The target is an HTH cro/C1-type domain-containing protein.

Target sequence: MTGPELKQLRNDLSDALERKLTAADMAKLCGLPEQGGGDTIRRWEVSGPTPSATKVLRVLAMASERYPILEKFDIFDRHDVREEDRPAKRAAFRQQMRDEARRRLG

Starting nanobody, numbered sequentially along the chain: QVQLQESGGGLVQPGGSLRLSCAASGTSFFLLFMGWYRQAPGKERELVASIMSDGSTAYAESVEGRFTISRDNVKNTLYLQMNSLKPEDTAMYYCRDLLLDSWGQGTQVTVSS

A model of the two together, with the target as the first chain:
């Protein structure tokens, strides 16, 4: 993930969560320290996040329909979910991700 | 980052029971898709059980009816109740967050024959 891609993700998550996310909010969602976490996000929006942070950010991106990550993941193959039910289960997972993010932000 | 810590392994006689716990700590709230895997000596790591956020579960055929996966979202803890244990259940058991692709360090289960 590049710095510009992270900056775009913040905007897309703001749309998905229906609130304007600050760098500090992004830091909170990534589990960065309250002190300096926002500065870390701003640096990553220029130079790119670390590989480990990128994993967390890709999970957060599942909250946005602009990132079809769930469609490429084999999450349902082991749970015997019918193909016709998968779009609805993805939408429910996406909504649950949004709910968890909102809860964490307060 | 999420950190996963397994506990509850040990030595047990055939037919016995154990309950494994996986505590999620750190900064992630993403317990939306979790699983237990195991690896016996000389074998590949295999999925034992998984649980999705809607409560749906899936089990490996070899453990179905004997093992139960569950979670406590308040404690951020995943469980594996293992009943009617057999020597072939002997393995290192790993907790995994399937969305983050994060693993715990494992807990050893040994079923003596």
């Amino acid at each position: 993930m590049t710095g510009p891609e992270l900056k775009q993700l913040r905007n897309d998550l703001s749309d998905a969560l229906e609130r304007k996310l600050t760098a500090a909010d992004m830091a909170k969602l990534c589990g960065l320290p309250e002190q300096g976490g926002g500065d870390t996000i701003r640096r990553w929006e220029v130079s790119g996040p670390t590989p480990s942070a990128t994993k967390v950010l890709r999970v957060l991106a599942m909250a946005s329909e602009r990132y079809p990550i769930l469609e490429k993941f084999d999450i349902f193959d082991r749970h015997d979910v019918r193909e016709e039910d998968r779009p609805a289960k993805r939408a429910a997972f996406r909504q649950q991700m949004r709910d968890e993010a909102r809860r964490r932000l307060g | 980052q999420v950190q996963l810590q397994e506990s509850g392994g040990g030595l047990v006689q055939p037919g016995g029971s154990l309950r494994l716990s996986c505590a999620a700590s750190g900064t992630s709230f993403f317990l939306l898709f979790m699983g237990w895997y195991r690896q016996a000596p000389g074998k590949e790591r295999e999925l034992v059980a998984s649980i999705m956020s809607d409560g749906s579960t899936a089990y490996a055929e070899s453990v179905e009816g004997r093992f139960t996966i569950s979670r406590d979202n308040v404690k951020n803890t995943l469980y594996l109740q293992m009943n009617s244990l057999k020597p072939e259940d002997t393995a290192m058991y790993y907790c995994r967050d399937l969305l983050l692709d994060s693993w715990g360090q494992g807990t050893q289960v040994t079923v003596s024959s």

All structures and outcomes here come from computed predictions of the interface, and none is measured.

What does F33P do in the binder's CDR1, where Phe33 rests against the target's Ile75 and His79?

Result: The mutant underperforms in silico, so the starting design remains the baseline. No reliable pose emerges. Proline removes the aromatic ring and restricts the backbone, and either change could be responsible.

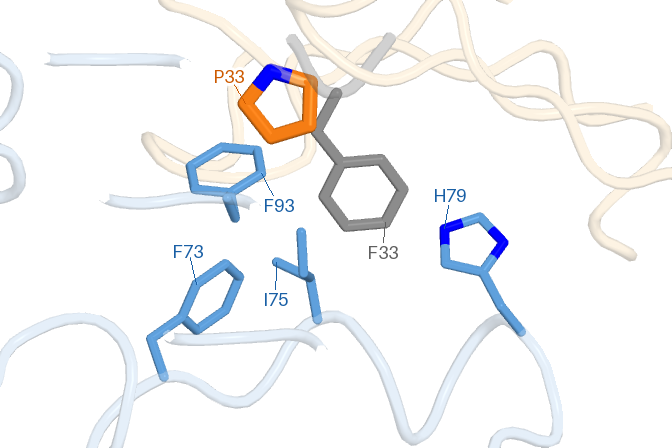
F33P near target Ile75 and His79, with the old side chain gray, the new one orange and target residues blue. Only one of the repeated predictions is pictured each time, with dashes for its possible hydrogen bonds; only those that persist from model to model count as bonds in the text.

What if that ring gains a hydroxyl in F33Y+S56R, which also replaces CDR2's Ser56, a residue just grazing target His79?

Result: The predicted effect is negative, and the baseline stays. The binder cannot be placed with confidence, leaving it unclear whether the hydroxyl or the long, charged arginine is the obstacle.

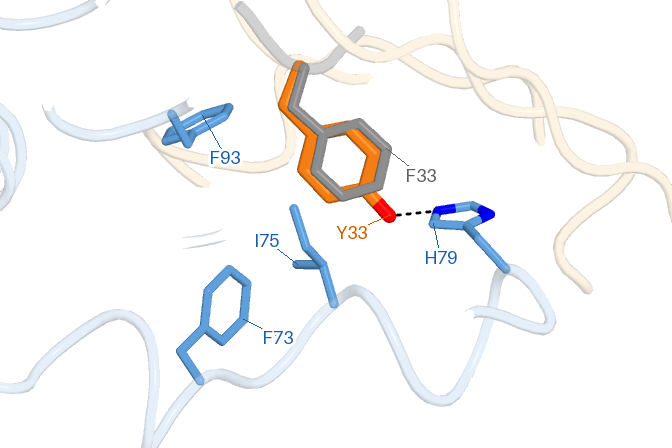
F33Y beside target Phe73, Ile75, His79 and Phe93.

Ser53 in CDR2 hydrogen-bonds to the target's Gln96. How does S53Y fare?

Result: The modelled interface improves, and S53Y enters the baseline. Tyr53 hydrogen-bonds to the backbone of target Lys89 and lies against Ala92 and Phe93, while binder Phe33 gains contact with target Phe73. Tyrosine probably suits this helix because it covers nonpolar surface while still offering a hydrogen bond.

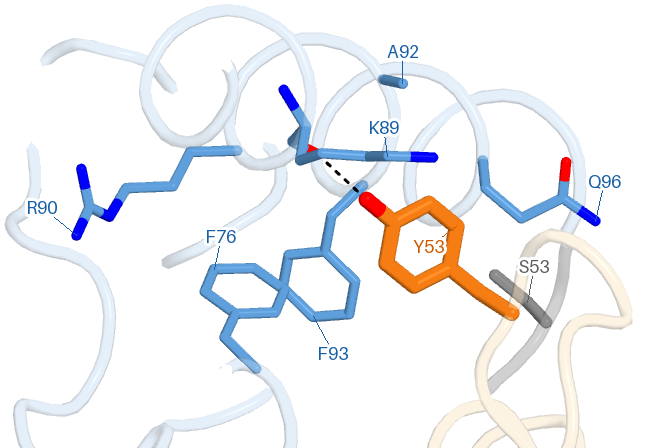
S53Y among target Lys89, Ala92, Phe93 and Gln96.

Another CDR2 serine, Ser50, hydrogen-bonds to target His79. What follows from S50G?

Result: This mutation is predicted to be severely damaging and is dropped. There is no dependable pose to inspect, but glycine lacks the hydroxyl and loosens the backbone, so a polar anchor is plausibly lost.

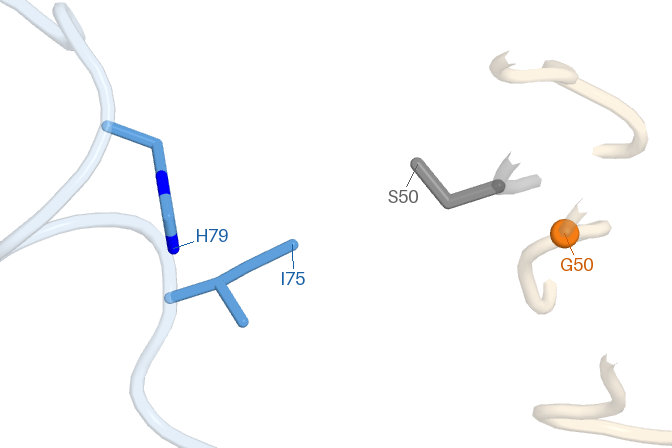
S50G next to target Ile75 and His79.

What happens with D54I, given that CDR2's Asp54 forms a salt bridge with target Lys89?

Result: The mutant underperforms the baseline by a wide margin in silico, and its placement is uncertain. Asp54 stays. Isoleucine cannot pair with a positive charge, which suggests that the salt bridge matters.

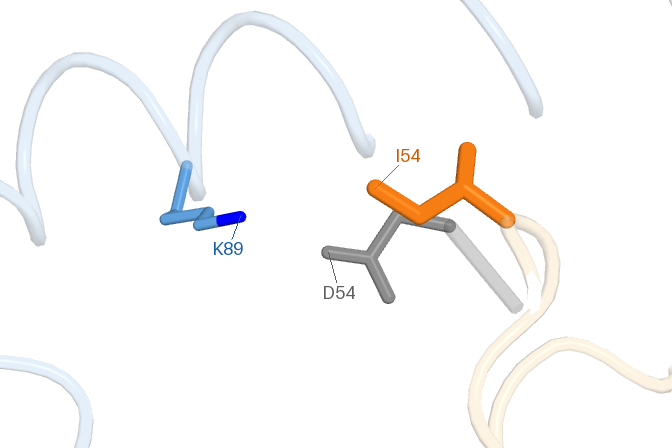
D54I laid onto the earlier design's pose, beside target Lys89.

In the baseline, binder Phe33 touches target Phe73, Ile75 and Phe93, and binder Ser50 bonds to target His79. What is the effect of F33T+S50N?

Result: The predicted effect is strongly negative, and neither mutation is kept. No trustworthy pose is found. Threonine may be too small for the hydrophobic patch, and asparagine may not reproduce serine's bonding geometry, but their effects cannot be separated.

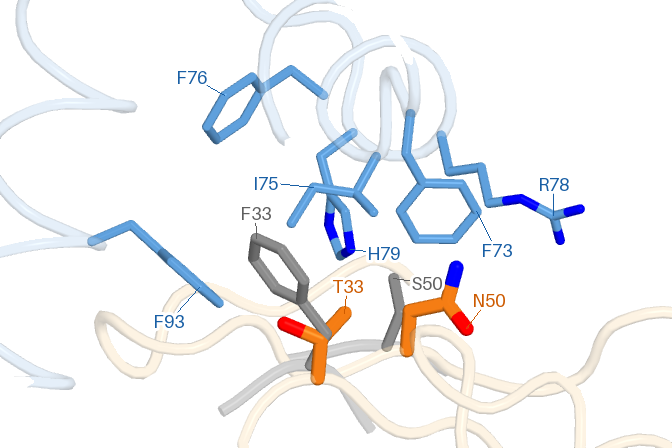
F33T+S50N with target Phe73, Ile75, His79 and Phe93.

Met52 in CDR2 nestles against the target's Ile75, Phe76 and His79. How does M52F compare?

Result: The modelled interface deteriorates sharply, so methionine stays. Phe52 meets the same target residues, but binder Phe33 loses target Phe73 and Phe93, and binder Ala58 loses target His79. A rigid ring seems to disturb its neighbours where flexible methionine can adapt.

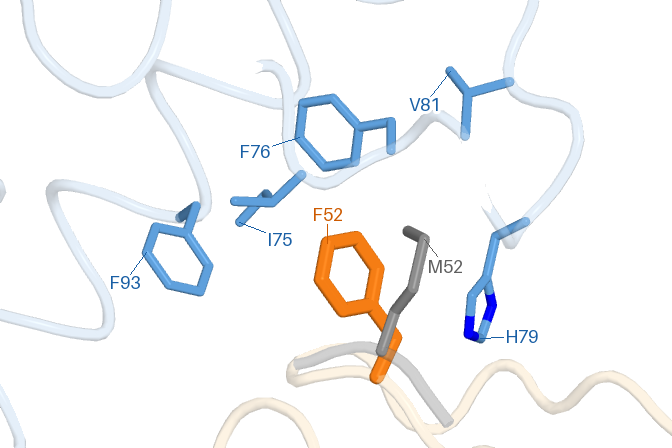
M52F against target Ile75, Phe76 and His79.

What does L32P+F33G do to CDR1, where Leu32 contacts target Phe93, Gln96 and Met97, and binder Phe33 covers target Phe73, Ile75 and Phe93?

Result: The pair is predicted to be highly damaging and is discarded. Pro32 shifts to target Met62 and Phe73, and Gly33 hardly reaches the surface. Binder Ser28 and Phe29 gain contacts, but Thr27, Leu99 and Leu100 lose some. Removing the ring while changing the backbone's preferences probably rearranges the loop.

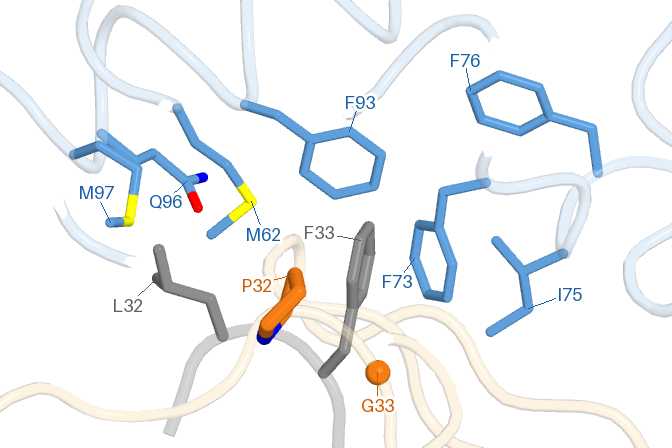
L32P+F33G near target Met62, Phe73, Ile75 and Phe93.

Thr27 in CDR1 touches target Cys30, Gly31 and Val56. What comes of T27Y+L32F, which also replaces the leucine facing target Phe93, Gln96 and Met97?

Result: This mutant outperforms the baseline in silico, and both mutations are carried forward. Tyr27 touches target Gly31, Phe32 lies on target Phe93 and Met97, and binder Phe29 gains target Glu100. The new rings reach no additional partners, so the contacts do not readily explain the gain.

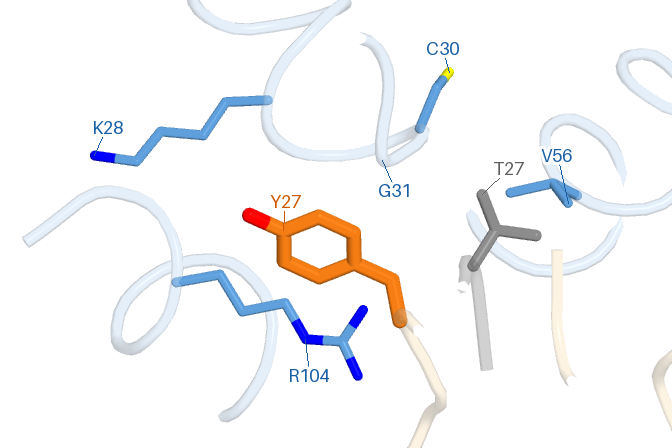
T27Y beside target Cys30, Gly31 and Val56.

Binder Phe29 in CDR1 spans target Val59, Leu60, Met97, Glu100 and Arg104, while binder Tyr53 lies along target Lys89, Ala92, Phe93 and Gln96. How does F29L+Y53S perform?

Result: The modelled interface deteriorates greatly, and the baseline holds. The new leucine only brushes the target. Ser53 touches target Phe93 and bonds to Gln96 again, but the bond to Lys89 is gone, as is binder Ser56's backbone bond to target His79. Reduced aromatic coverage at the two sites is a likely cause.

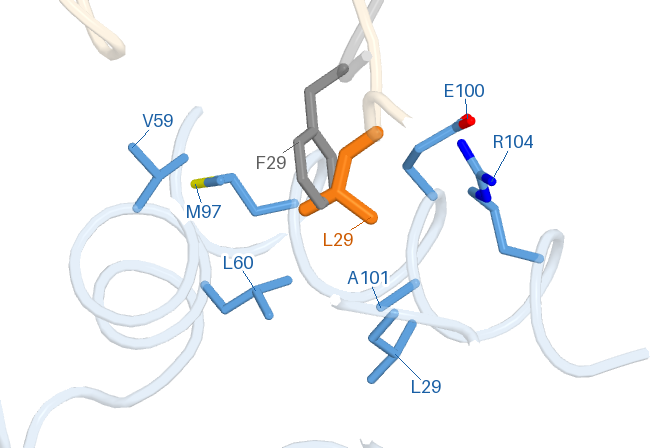
F29L facing target Val59, Leu60, Met97, Glu100 and Arg104.

Next to the broadly contacting Phe29, binder Phe30 touches target Glu100 and Arg103. What does F29P+F30Y change?

Result: The pair is predicted to be tolerated, with no clear gain, and is not adopted. Pro29 makes a backbone hydrogen bond to target Arg104, while Tyr30 settles on target Leu60, Met97, Glu100 and Arg104. A ring at position 30 apparently takes over much of Phe29's role.

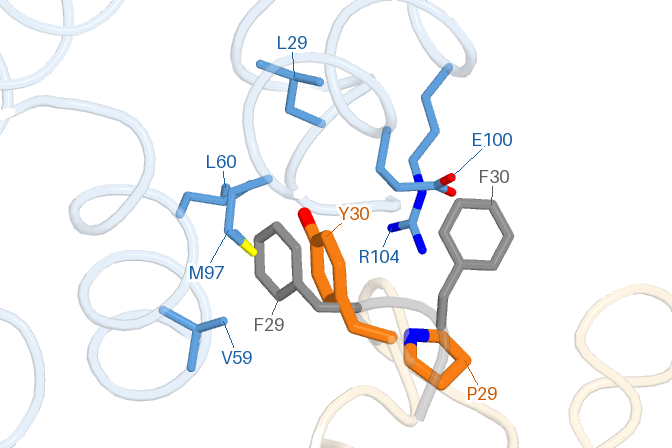
F29P+F30Y near target Leu60, Met97, Glu100 and Arg104, with the old binder laid onto the new pose.

Leu99 in CDR3 sits against target Val59, Met62, Phe73 and Phe93, and binder Ser50 hydrogen-bonds to target His79. What happens with S50P+L99F?

Result: The predicted effect is markedly negative, with no credible pose, and neither mutation is retained. Proline, like glycine, cannot supply serine's side-chain hydrogen bond, and phenylalanine may crowd the space that leucine fills. Either could account for the decline.

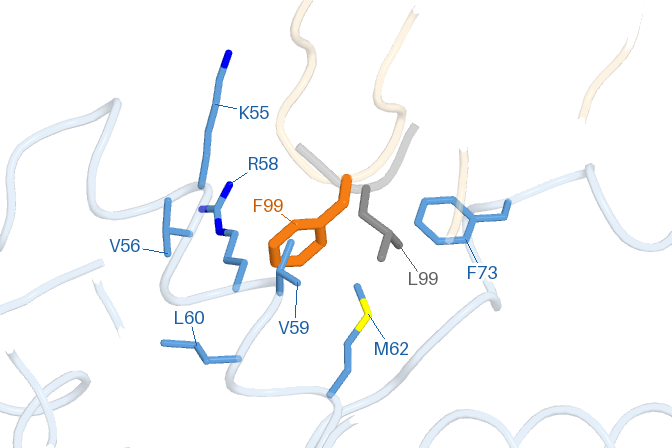
L99F laid onto the earlier design's pose, near target Val59, Met62 and Phe73.

What about F32D+Y53F, which replaces the binder ring resting on target Phe93 and Met97 and the tyrosine bonded to target Lys89's backbone?

Result: The predicted effect is neutral, leaving the baseline unchanged. Asp32 touches target Phe93 and hydrogen-bonds to Gln96. Phe53 loses the backbone bond but stays against target Lys89, Ala92 and Phe93. The ring at 53 may matter more than its hydroxyl, although the mutations could offset each other.

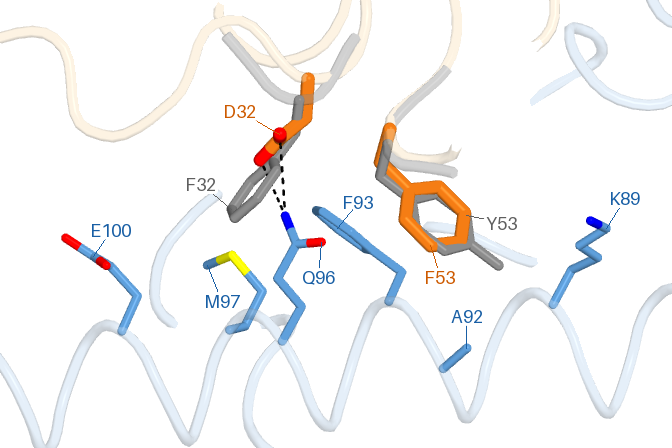
F32D+Y53F along target Lys89, Ala92, Phe93, Gln96 and Met97.

Binder Phe29 still covers the patch around target Leu60 and Met97, with binder Phe30 beside target Glu100 and Arg103. How does F29S+F30W turn out?

Result: The combination is predicted to be advantageous and becomes the baseline. Ser29 makes scant contact, but Trp30 spreads across target Leu29, Leu60, Met97, Glu100, Ala101 and Arg104. The broad indole probably fills this patch well enough to outweigh contacts lost by binder Tyr27, Ser28 and Leu99, and the small serine may give it room.

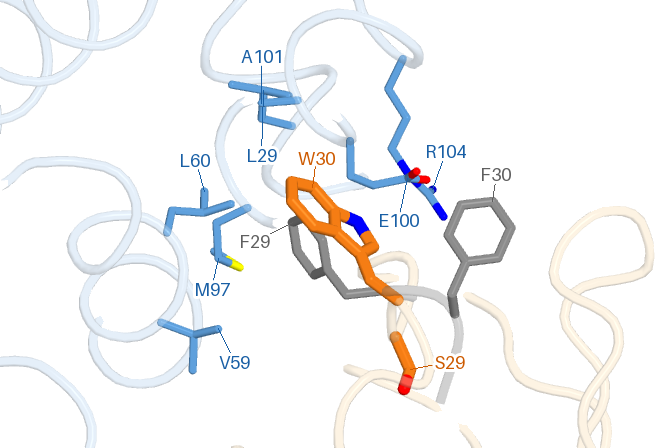
F29S+F30W among target Leu29, Leu60, Met97, Ala101 and Arg104.

Binder Tyr27 now touches target Val56, and binder Asp54 still pairs with target Lys89. What does Y27T+D54S do?

Result: The mutant underperforms heavily in silico, gives no reliable pose and is set aside. Earlier baselines accommodate Thr27, whereas D54I also removes the charge and fares poorly, so the missing salt bridge is the likelier cause.

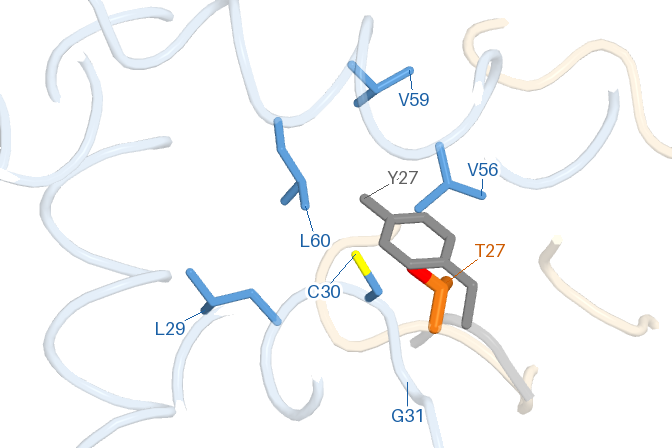
Y27T laid onto the earlier design's pose, close to target Cys30, Gly31 and Val56.

Binder Tyr53 bonds to target Lys89's backbone and covers Ala92, Phe93 and Gln96, while binder Ser56 hydrogen-bonds to target His79. How does Y53L+S56A compare?

Result: The modelled interface deteriorates substantially, so the baseline stands. Leu53 meets target Phe93, Gln96 and Met97 but leaves Lys89 and Ala92, and Ala56 only skims target His79. CDR1's contacts also shift. Losing the ring together with the hydrogen bonds is a plausible cause, though neither mutation is tested alone.

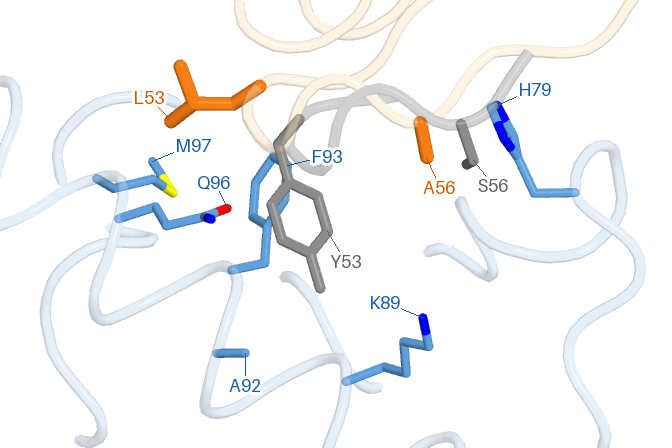
Y53L+S56A with target His79, Lys89, Phe93, Gln96 and Met97.

Binder Trp30 lies across target Leu29, Leu60, Met97, Glu100, Ala101 and Arg104. What follows from W30D?

Result: The mutation is predicted to be very damaging, and tryptophan stays. The pose is uncertain, but a short, charged side chain would probably leave the nonpolar patch uncovered and might repel target Glu100, despite the nearby Arg104.

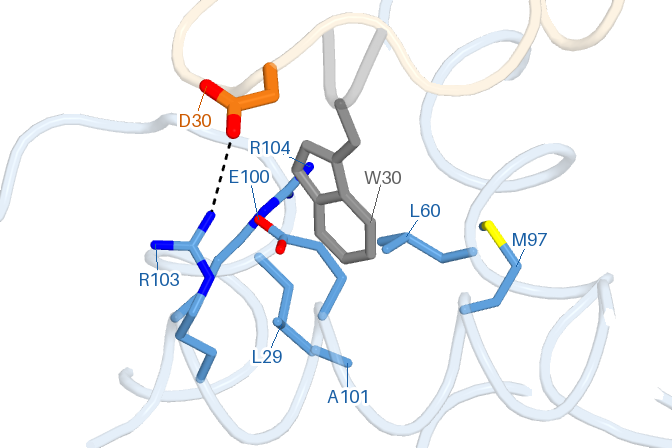
W30D facing target Leu60, Met97, Glu100 and Arg104.

What does Y27V change, given that binder Tyr27 leans on target Val56?

Result: The mutant performs about as well as the baseline in silico and does not replace it. Val27 also touches target Val56, suggesting that a small hydrophobic side chain is enough here.

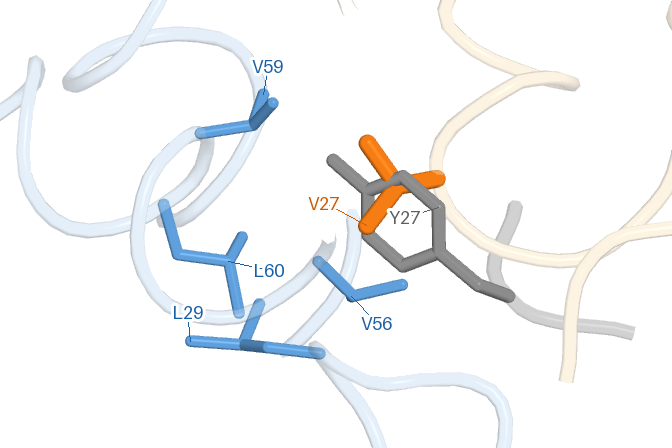
Y27V beside target Val56, with the old binder laid onto the new pose.

How does W30Y fare, exchanging the binder's indole on target Leu29, Leu60, Met97, Glu100, Ala101 and Arg104 for a phenol?

Result: The predicted effect is negative, and Trp30 is kept. Tyr30 retains target Met97, Glu100 and Arg104 but misses Leu29, Leu60 and Ala101, while binder Ser29 gains a backbone hydrogen bond to target Arg104. The smaller ring seems to cover less of the hydrophobic patch.

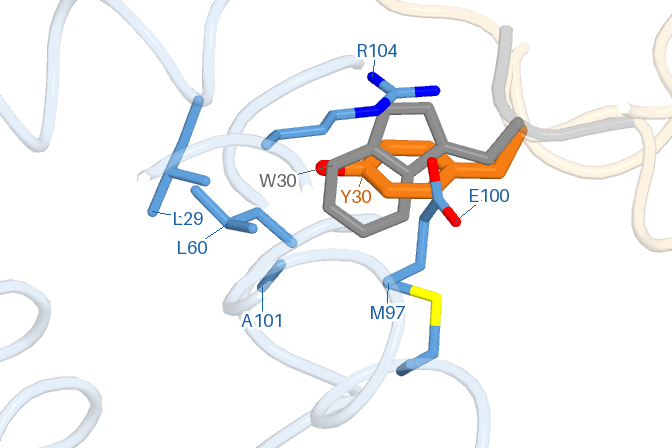
W30Y among target Leu29, Leu60, Met97, Glu100, Ala101 and Arg104.

The best design overall carries T27Y+F29S+F30W+L32F+S53Y. It far outperforms the starting nanobody in silico, and its interface is predicted with confidence.

Final sequence: QVQLQESGGGLVQPGGSLRLSCAASGYSSWLFFMGWYRQAPGKERELVASIMYDGSTAYAESVEGRFTISRDNVKNTLYLQMNSLKPEDTAMYYCRDLLLDSWGQGTQVTVSS

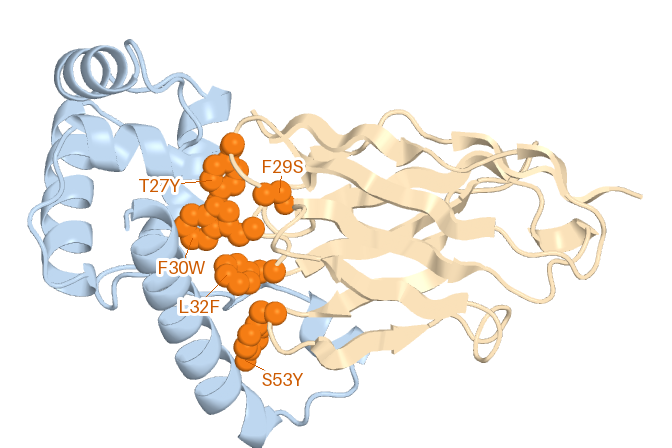
The whole final complex, with the target pale blue, the binder pale orange and side chains that differ from the start as orange spheres.

For this target, the predictions favor aromatic coverage of nonpolar surface, supported by specific polar contacts. In CDR1 they favor tryptophan at 30, alongside serine at 29, over target Leu29, Leu60 and Met97, and phenylalanine at 33 against target Phe73, Ile75 and Phe93. In CDR2 they favor serine at 50 bonded to target His79, flexible methionine at 52, an aromatic ring at 53 along target Ala92 and Phe93, and aspartate at 54 paired with target Lys89. The CDR3 leucines add hydrophobic contact around target Val59 and Phe73, though none is tested alone. Binder position 27 accepts valine as well as tyrosine, and 32 may also be permissive, although it changes only in paired mutants.

The predictions argue against shrinking or charging the side chain at binder position 30, placing phenylalanine at 52, or removing the serine at 50 or the charge at 54. Every mutant that replaces binder Phe33, or takes the ring away from position 53, also underperforms in silico.